Biochemist: The target is a SurA N-terminal domain-containing protein from Propionibacteriaceae: MSVRQSRRGALGRHLAAAGTVAVLLSGCANHPTDAAVVDGTTISESSLQTTVRAAARALGAAPTDINQRAVLASLVQGAVVDEVAQERGVDVDPRARESLINTEPQLQAFAADPEAAPLAEALADVALVQQQLGPEAFSEAFLAVPVTVNPRYGTWDPTSQEGLTGTGSLSVESYTTP

The starting antibody Fv is: VH: EVQLVESGGGLIQPGGSLRLSCAASGFTFSDYGMSWVRQAPGKGLEWVSVIGLLGSTAYADSVKGRFTISRDNSKNTLYLQMSSLRAEDTAVYYCARLDFDALDYWGQGTMVTVSS VL: DIQMTQSPFTLSASVGDRVTITCRASQSISDFLNWYQQKPGKAPKLLIYAADTLHSGVPSRFSGSESGTDFTLTISSLQPEDFATYYCQQQNKLPLTFGQGTKVEIK

Backbone model:
């Protein structure tokens, strides 16, 4: 798919985080309210559970049947891609996002529920930013974003499309518990 | 230049099966969704199926459960597996590239005739 | 499903005429409305996407417009090569749906 590109200048406005973040997120449950932290942006446990319940509604499943690791992986990947877009000057066209969601059946279902819509937007933006940058530039930028994931959800692996070890692909059809 | 070439059409009896192929060239195939659209003789355009960029699929109600869309990105090829064919499936089948904005490039079509 | 109603079904016009084809969506589709041209024995070709944006290589005599759920394709000065059938198509929601088509006949 071609993405309708903005003509906004790519004049290298890099939002380099000036702070050194020495975050001790490993170990015991010392972050009970965080599911993940992406370059200083928190995905809370509360936000994850809200998204899981909404995904269950969209898929016609009970919340306990939803693969929470897959939901979290998608939210993390969306947040990583938001940072990549800012760092690389990619302006995601809202119309292109809407069009992609409109032609992906499960993304339509997620987008119809405001509490599941972030999942639809995350999956769409991963595809759009990757398409715009191409695989080498995208991989380089994606790998550079610091991510900490609560170990109860697995191990973050930015080199896999799944993002978390043991989760499915980025396919929306992988959100039900196998 | 973008090229889409359909093949695999022909004459088949009702209840039969047929597999259509669409060979793509001139663009990065894996960057696009793809769609099948058909046109019965003397009739308008009817959407048949889509396979999205993320791999999800959807079908027109008239073909659901009988047709399966798939793709092989390593071969730049789109497929439509048709089974339980009916006379009303008689049409020219077009392969089209799904851009975010439109079905922006179309093949020339392959004819499927379902008749006794 | 979103129904697309085109009118007229057939239109006769002379070279040089201004031609207008309309398409009505059964519900809001934002600007996700496309126009295609199909000549006899040929595949459709994209003319206009996003309601009013010309596809690459399309002559400037073609234009599109929208008002609510009503969409219009205009050919400002009909040429002999514009003899064709024209289809609108919405891309706002699956299933993708087409209008019934408008056959433009040059007299």
């Amino acid at each position: 798919m071609s993405v309708r590109q903005s003509r906004r200048g790519a004049l290298g406005r890099h939002l380099a985080a000036a702070g050194t973040v020495a975050v001790l997120l490993s170990g015991c449950a010392n972050h009970p309210t965080d599911a993940a932290v992406v370059d200083g942006t928190t995905i809370s446990e509360s936000s994850l559970q809200t998204t899981v319940r909404a995904a269950a509604r969209a898929l016609g499943a009970a919340p306990t049947d939803i693969n929470q690791r897959a939901v979290l992986a998608s939210l993390v990947q969306g947040a990583v891609v938001d940072e990549v877009a800012q760092e690389r000057g990619v302006d995601v066209d809202p119309r292109a996002r809407e069009s992609l969601i409109n032609t992906e059946p499960q993304l339509q279902a997620f987008a119809a529920d405001p509490e599941a819509a972030p999942l639809a937007e995350a999956l769409a933006d991963v595809a759009l930013v990757q398409q715009q940058l191409g695989p080498e530039a995208f991989s380089e930028a994606f790998l550079a974003v610091p991510v900490t994931v609560n170990p109860r959800y697995g191990t973050w692996d930015p080199t896999s499309q799944e993002g978390l070890t043991g989760t499915g692909s980025l396919s929306v059809e992988s959100y039900t518990t196998p | 230049e973008v090229q889409l070439v359909e093949s695999g059409g022909g004459l088949i009896q009702p209840g039969g099966s047929l597999r259509l192929s669409c060979a793509a060239s001139g663009f990065t195939f894996s960057d696009y969704g793809m769609s099948w659209v058909r046109q019965a003789p003397g009739k308008g355009l009817e959407w048949v199926s889509v396979i999205g960029l993320l791999g999800s699929t959807a079908y027109a109600d008239s073909v659901k459960g009988r047709f399966t869309i798939s793709r092989d990105n390593s071969k730049n090829t789109l497929y439509l597996q048709m089974s339980s064919l009916r006379a009303e499936d008689t049409a020219v089948y077009y392969c089209a590239r799904l851009d975010f904005d439109a079905l922006d490039y179309w093949g020339q079509g392959t004819m499927v005739t379902v008749s006794s | 499903d979103i129904q697309m109603t085109q009118s007229p079904f057939t239109l006769s016009a002379s070279v040089g005429d201004r031609v207008t084809i309309t398409c009505r969506a059964s519900q809001s589709i934002s600007d996700f409305l496309n126009w295609y041209q199909q000549k006899p024995g040929k595949a459709p070709k994209l003319l206009i996407y996003a309601a009013d944006t010309l596809h690459s290589g399309v002559p400037s005599r073609f234009s599109g417009s929208e008002s609510g759920t009503d969409f219009t394709l205009t050919i400002s000065s009909l040429q002999p090569e514009d003899f064709a059938t024209y289809y609108c198509q919405q891309q706002n929601k699956l299933p993708l749906t087409f209008g019934q088509g408008t056959k433009v006949e040059i007299k």

Structural biologist: All structures, and all verdicts on whether an edit strengthens, weakens or maintains binding, are computed rather than measured.

Biochemist: Numbering each chain sequentially, with H: for heavy, L: for light and target residues unprefixed, what does L:N92K do?

Structural biologist: The CDR-L3 asparagine's backbone hydrogen-bonds to N102. Lysine ranks higher and joins the parent sequence. It keeps that bond and adds a salt bridge to E98, while the pose shifts and L:Q91 also bonds to N102. The repositioning may matter more than the charge.

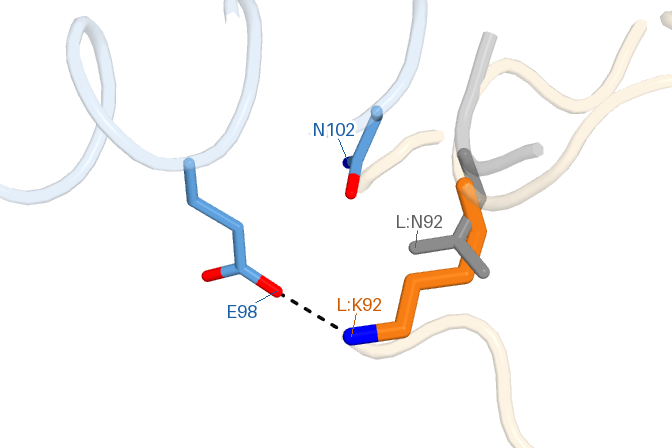
L:N92K beside E98 and N102, with the old side chain gray, the new one orange and target residues blue. Only one of the repeated predictions is pictured each time, with dashes for its possible hydrogen bonds; the text follows the consensus of the predictions, so the two can differ.

Biochemist: What about H:L54H?

Structural biologist: This CDR-H2 leucine rests against E104 and L107, its backbone bonding to E104. The edit is predicted to be deleterious. The pose moves and histidine only grazes the target, suggesting that this partly nonpolar patch prefers leucine.

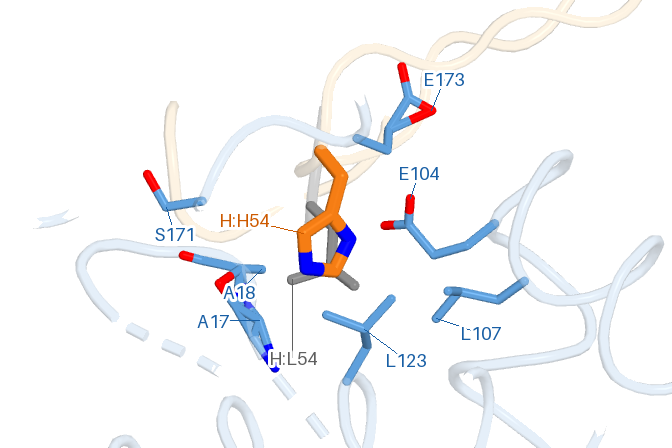
H:L54H with E104, L107 and L123.

Biochemist: And H:L54H+H:D99Y?

Structural biologist: Besides that leucine, this replaces a CDR-H3 aspartate salt-bridged to R4 and R7. The pair ranks far lower than the parent sequence. Tyrosine finds no lasting contact, and H:S56 loses its bond to E104. Since histidine alone costs less, the missing salt bridges probably add to the damage.

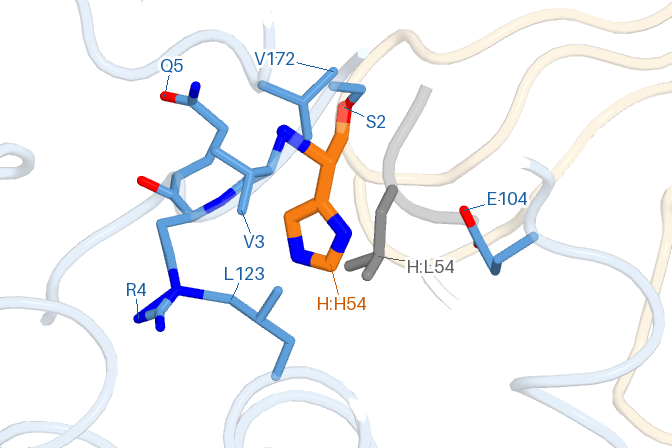
H:L54H in the double edit, with E104, L123 and V172.

Biochemist: How does L:F32T fare?

Structural biologist: The CDR-L1 ring lies across R95, E98 and S99 on a target helix. Threonine is predicted to be strongly deleterious. No reliable pose emerges, but a small polar side chain presumably cannot cover the same surface.

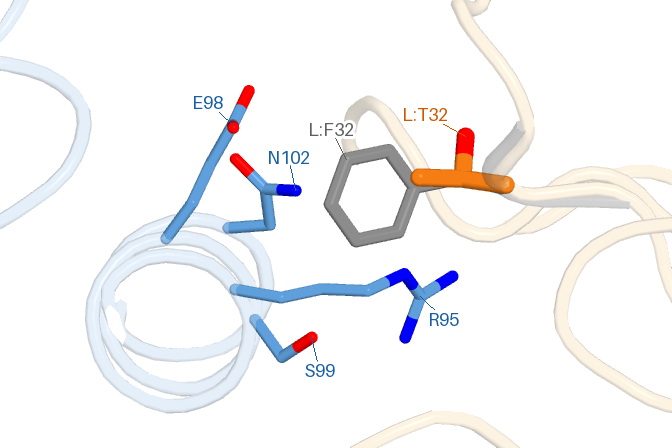
L:F32T overlaid on the parent's pose, with R95, E98 and S99.

Biochemist: What happens with H:D101L?

Structural biologist: This CDR-H3 aspartate touches R4 and forms a salt bridge with R95. Leucine ranks much lower, again without a trustworthy pose. R95 likely needs an acidic partner here.

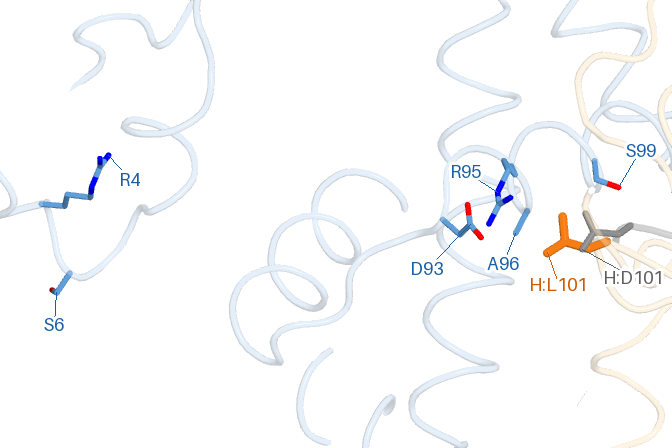
H:D101L with R4, R95 and S99.

Biochemist: The next step is H:Y32R+L:L94M. What changes?

Structural biologist: The CDR-H1 tyrosine has no stable contact, while the CDR-L3 leucine sits against T103 and P105. Together the edits are predicted to be beneficial, and both are kept. In a shifted pose, arginine hydrogen-bonds to Q131, methionine preserves the packing, and the backbones of L:M94 and L:K92 bond to Q108. The added bonds plausibly help, though neither edit can be credited alone.

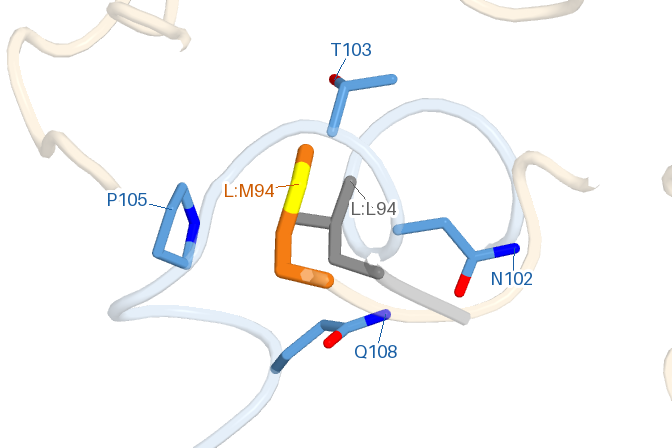
L:L94M with T103, P105 and Q108.

Biochemist: What does H:L54V do?

Structural biologist: Leucine still contacts E104 and L107. Valine ranks lower. It touches L170 instead, and CDR-H1 loses its hold on Q131. Taken with histidine, this suggests that the site needs leucine's shape as well as its nonpolar character.

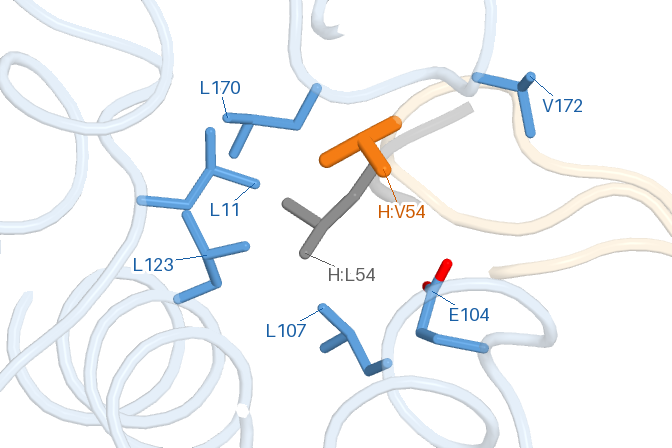
H:L54V with E104, L107 and L170.

Biochemist: And H:G55F+H:L98F?

Structural biologist: The CDR-H2 glycine just brushes E104, and the CDR-H3 leucine leans on T103. This combination is predicted to be deleterious. H:F55 finds no steady partner and H:F98 stays on T103, while neighboring contacts rearrange and H:R32 loses Q131. Added bulk may be responsible, but this step cannot separate the edits.

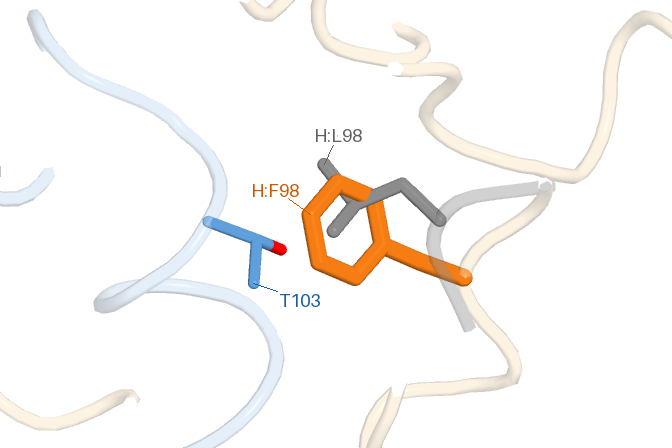
H:L98F in the double edit, beside T103.

Biochemist: How about H:D101E?

Structural biologist: Aspartate now pairs with R95 and hydrogen-bonds to S99. Glutamate ranks higher and enters the parent sequence. It retains the salt bridge without the S99 bond. Its longer reach may suit R95, although the contacts alone do not explain the gain.

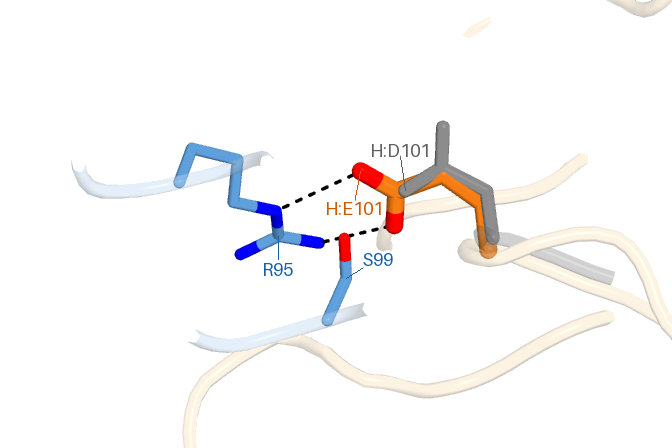
H:D101E with R95 and S99.

Biochemist: What follows from L:M94Q?

Structural biologist: Methionine covers T103 and P105, with a backbone bond to Q108. The edit is predicted to be neutral, so methionine stays. Glutamine keeps the P105 and Q108 contacts and bonds to the N102 backbone, perhaps offsetting the lost T103 packing.

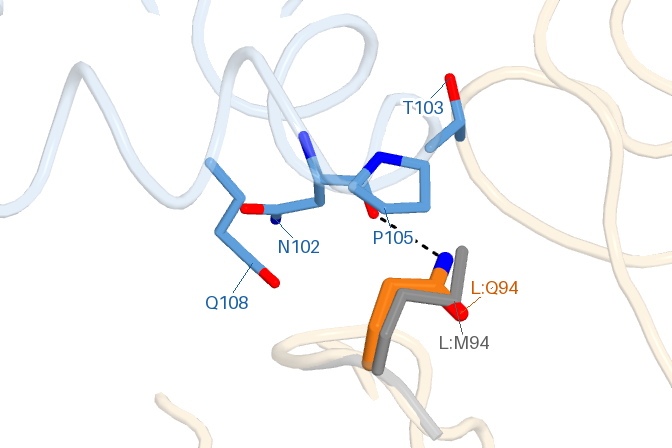
L:M94Q with N102, T103, P105 and Q108.

Biochemist: And H:D31Q+H:L53N?

Structural biologist: The CDR-H1 aspartate touches Q131 and bonds to it through its backbone. The CDR-H2 leucine meets L100, its backbone bonding to E104. The pair ranks lower. The E104 bond survives, but the L100 packing goes, and neither H:Q31 nor H:R32 holds Q131. Either loss could account for the drop.

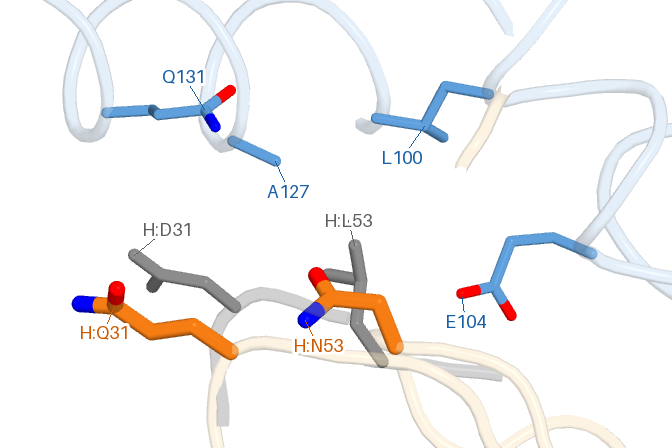
H:D31Q+H:L53N with L100, E104 and Q131.

Biochemist: What does H:V50I bring?

Structural biologist: This CDR-H2 valine sits against P105. Isoleucine is predicted to be deleterious. It contacts T103 instead, while H:R32 loses Q131 and H:F100 loses S99. Even one extra carbon may nudge the surrounding loops.

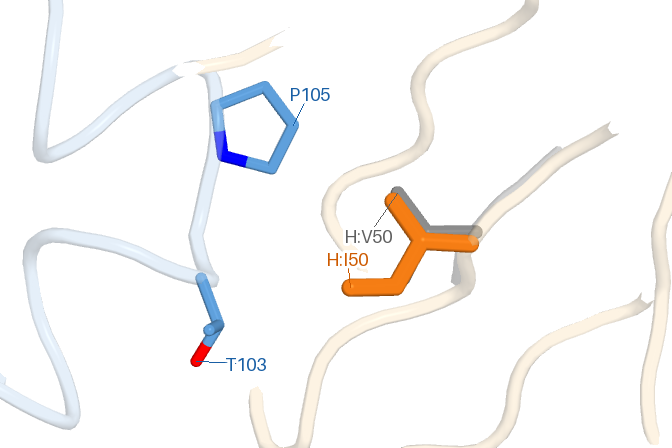
H:V50I with T103 and P105.

Biochemist: What about H:L98F by itself?

Structural biologist: Leucine's partner is still T103. Phenylalanine ranks far lower. It keeps that contact and L:Q91 gains others, but H:D31 lets go of Q131 and H:F100 trades S99 for Q131. The ring probably takes up too much room.

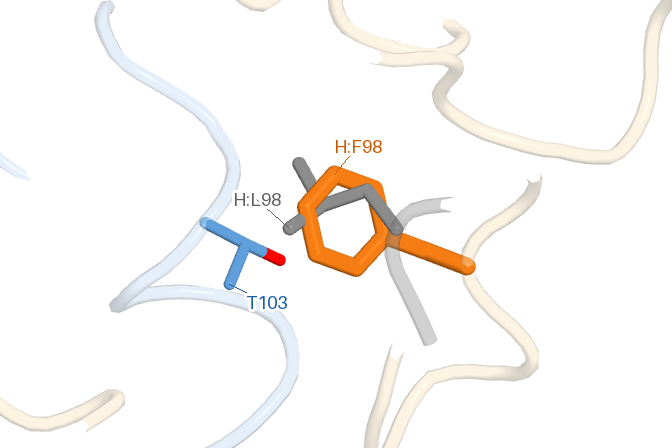
H:L98F beside T103.

Biochemist: And H:V50N+H:L98W?

Structural biologist: Valine and leucine contact P105 and T103, respectively. Replacing both is predicted to be highly deleterious. Asparagine leaves P105 to bond with the T103 backbone, tryptophan stays against T103, and CDR-H1 releases Q131. This fits crowding at H:98, though the lost proline contact may contribute.

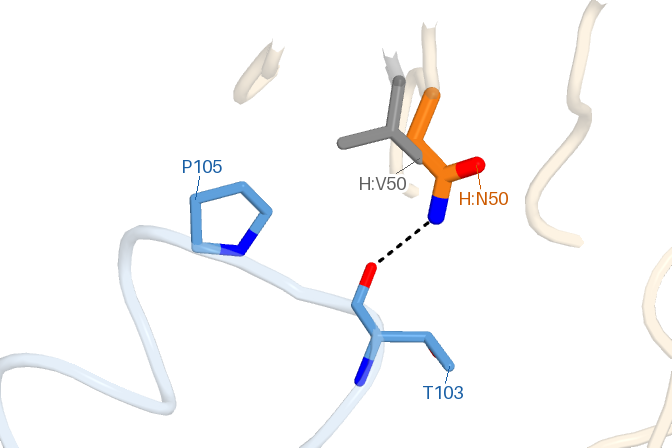
H:V50N with T103 and P105.

Biochemist: How does L:K92S compare?

Structural biologist: Lysine has its E98 salt bridge and a backbone bond to Q108. Serine ranks about level, leaving the parent sequence unchanged. Only the backbone bond remains, so the salt bridge appears dispensable in this setting.

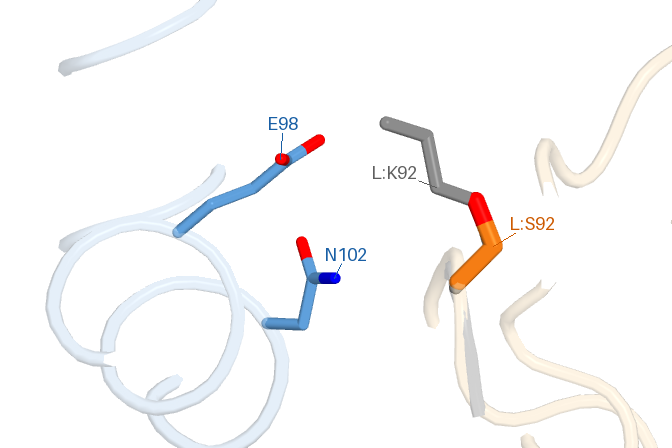
L:K92S with E98 and N102.

Biochemist: Which design ranks highest overall?

Structural biologist: The one carrying H:Y32R+H:D101E+L:N92K+L:L94M, which ranks far above the start and has a confidently predicted interface: VH: EVQLVESGGGLIQPGGSLRLSCAASGFTFSDRGMSWVRQAPGKGLEWVSVIGLLGSTAYADSVKGRFTISRDNSKNTLYLQMSSLRAEDTAVYYCARLDFEALDYWGQGTMVTVSS VL: DIQMTQSPFTLSASVGDRVTITCRASQSISDFLNWYQQKPGKAPKLLIYAADTLHSGVPSRFSGSESGTDFTLTISSLQPEDFATYYCQQQKKMPLTFGQGTKVEIK

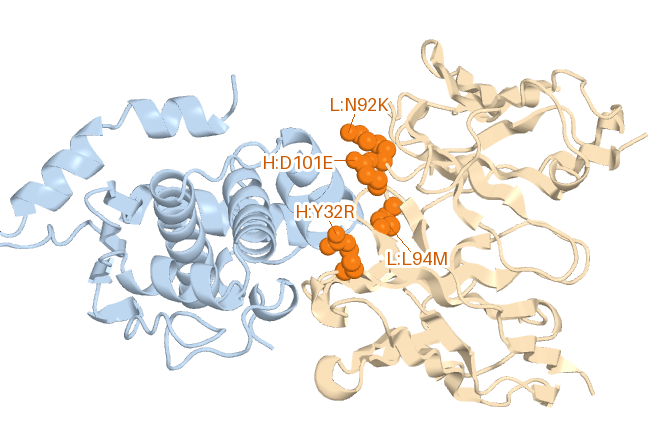
The final complex, with the target pale blue, the binder pale orange and the changed side chains as orange spheres.

Biochemist: So what does this target want from a binder?

Structural biologist: The predictions favor close packing along the largely helical stretch from R95 to Q108. Aromatic rings cover part of it, L:F32 over R95, E98 and S99, and H:F100 against S99, L100 and nearby L128. Aliphatic side chains fit alongside: leucines at H:53, H:54 and H:98 for L100, L107 and T103, and valine at H:50 for P105.

Around that core, they favor an acid at H:101 facing R95, preferably glutamate, and hydrogen bonds from H:D31 and H:R32 to Q131, which many lower-ranking variants disturb. L:92 and L:94 reach Q108 through their backbones and tolerate serine and glutamine, respectively. The predictions argue against aromatic bulk at H:98, reshaping H:50 or H:54, shrinking L:F32, or removing the charge at H:101.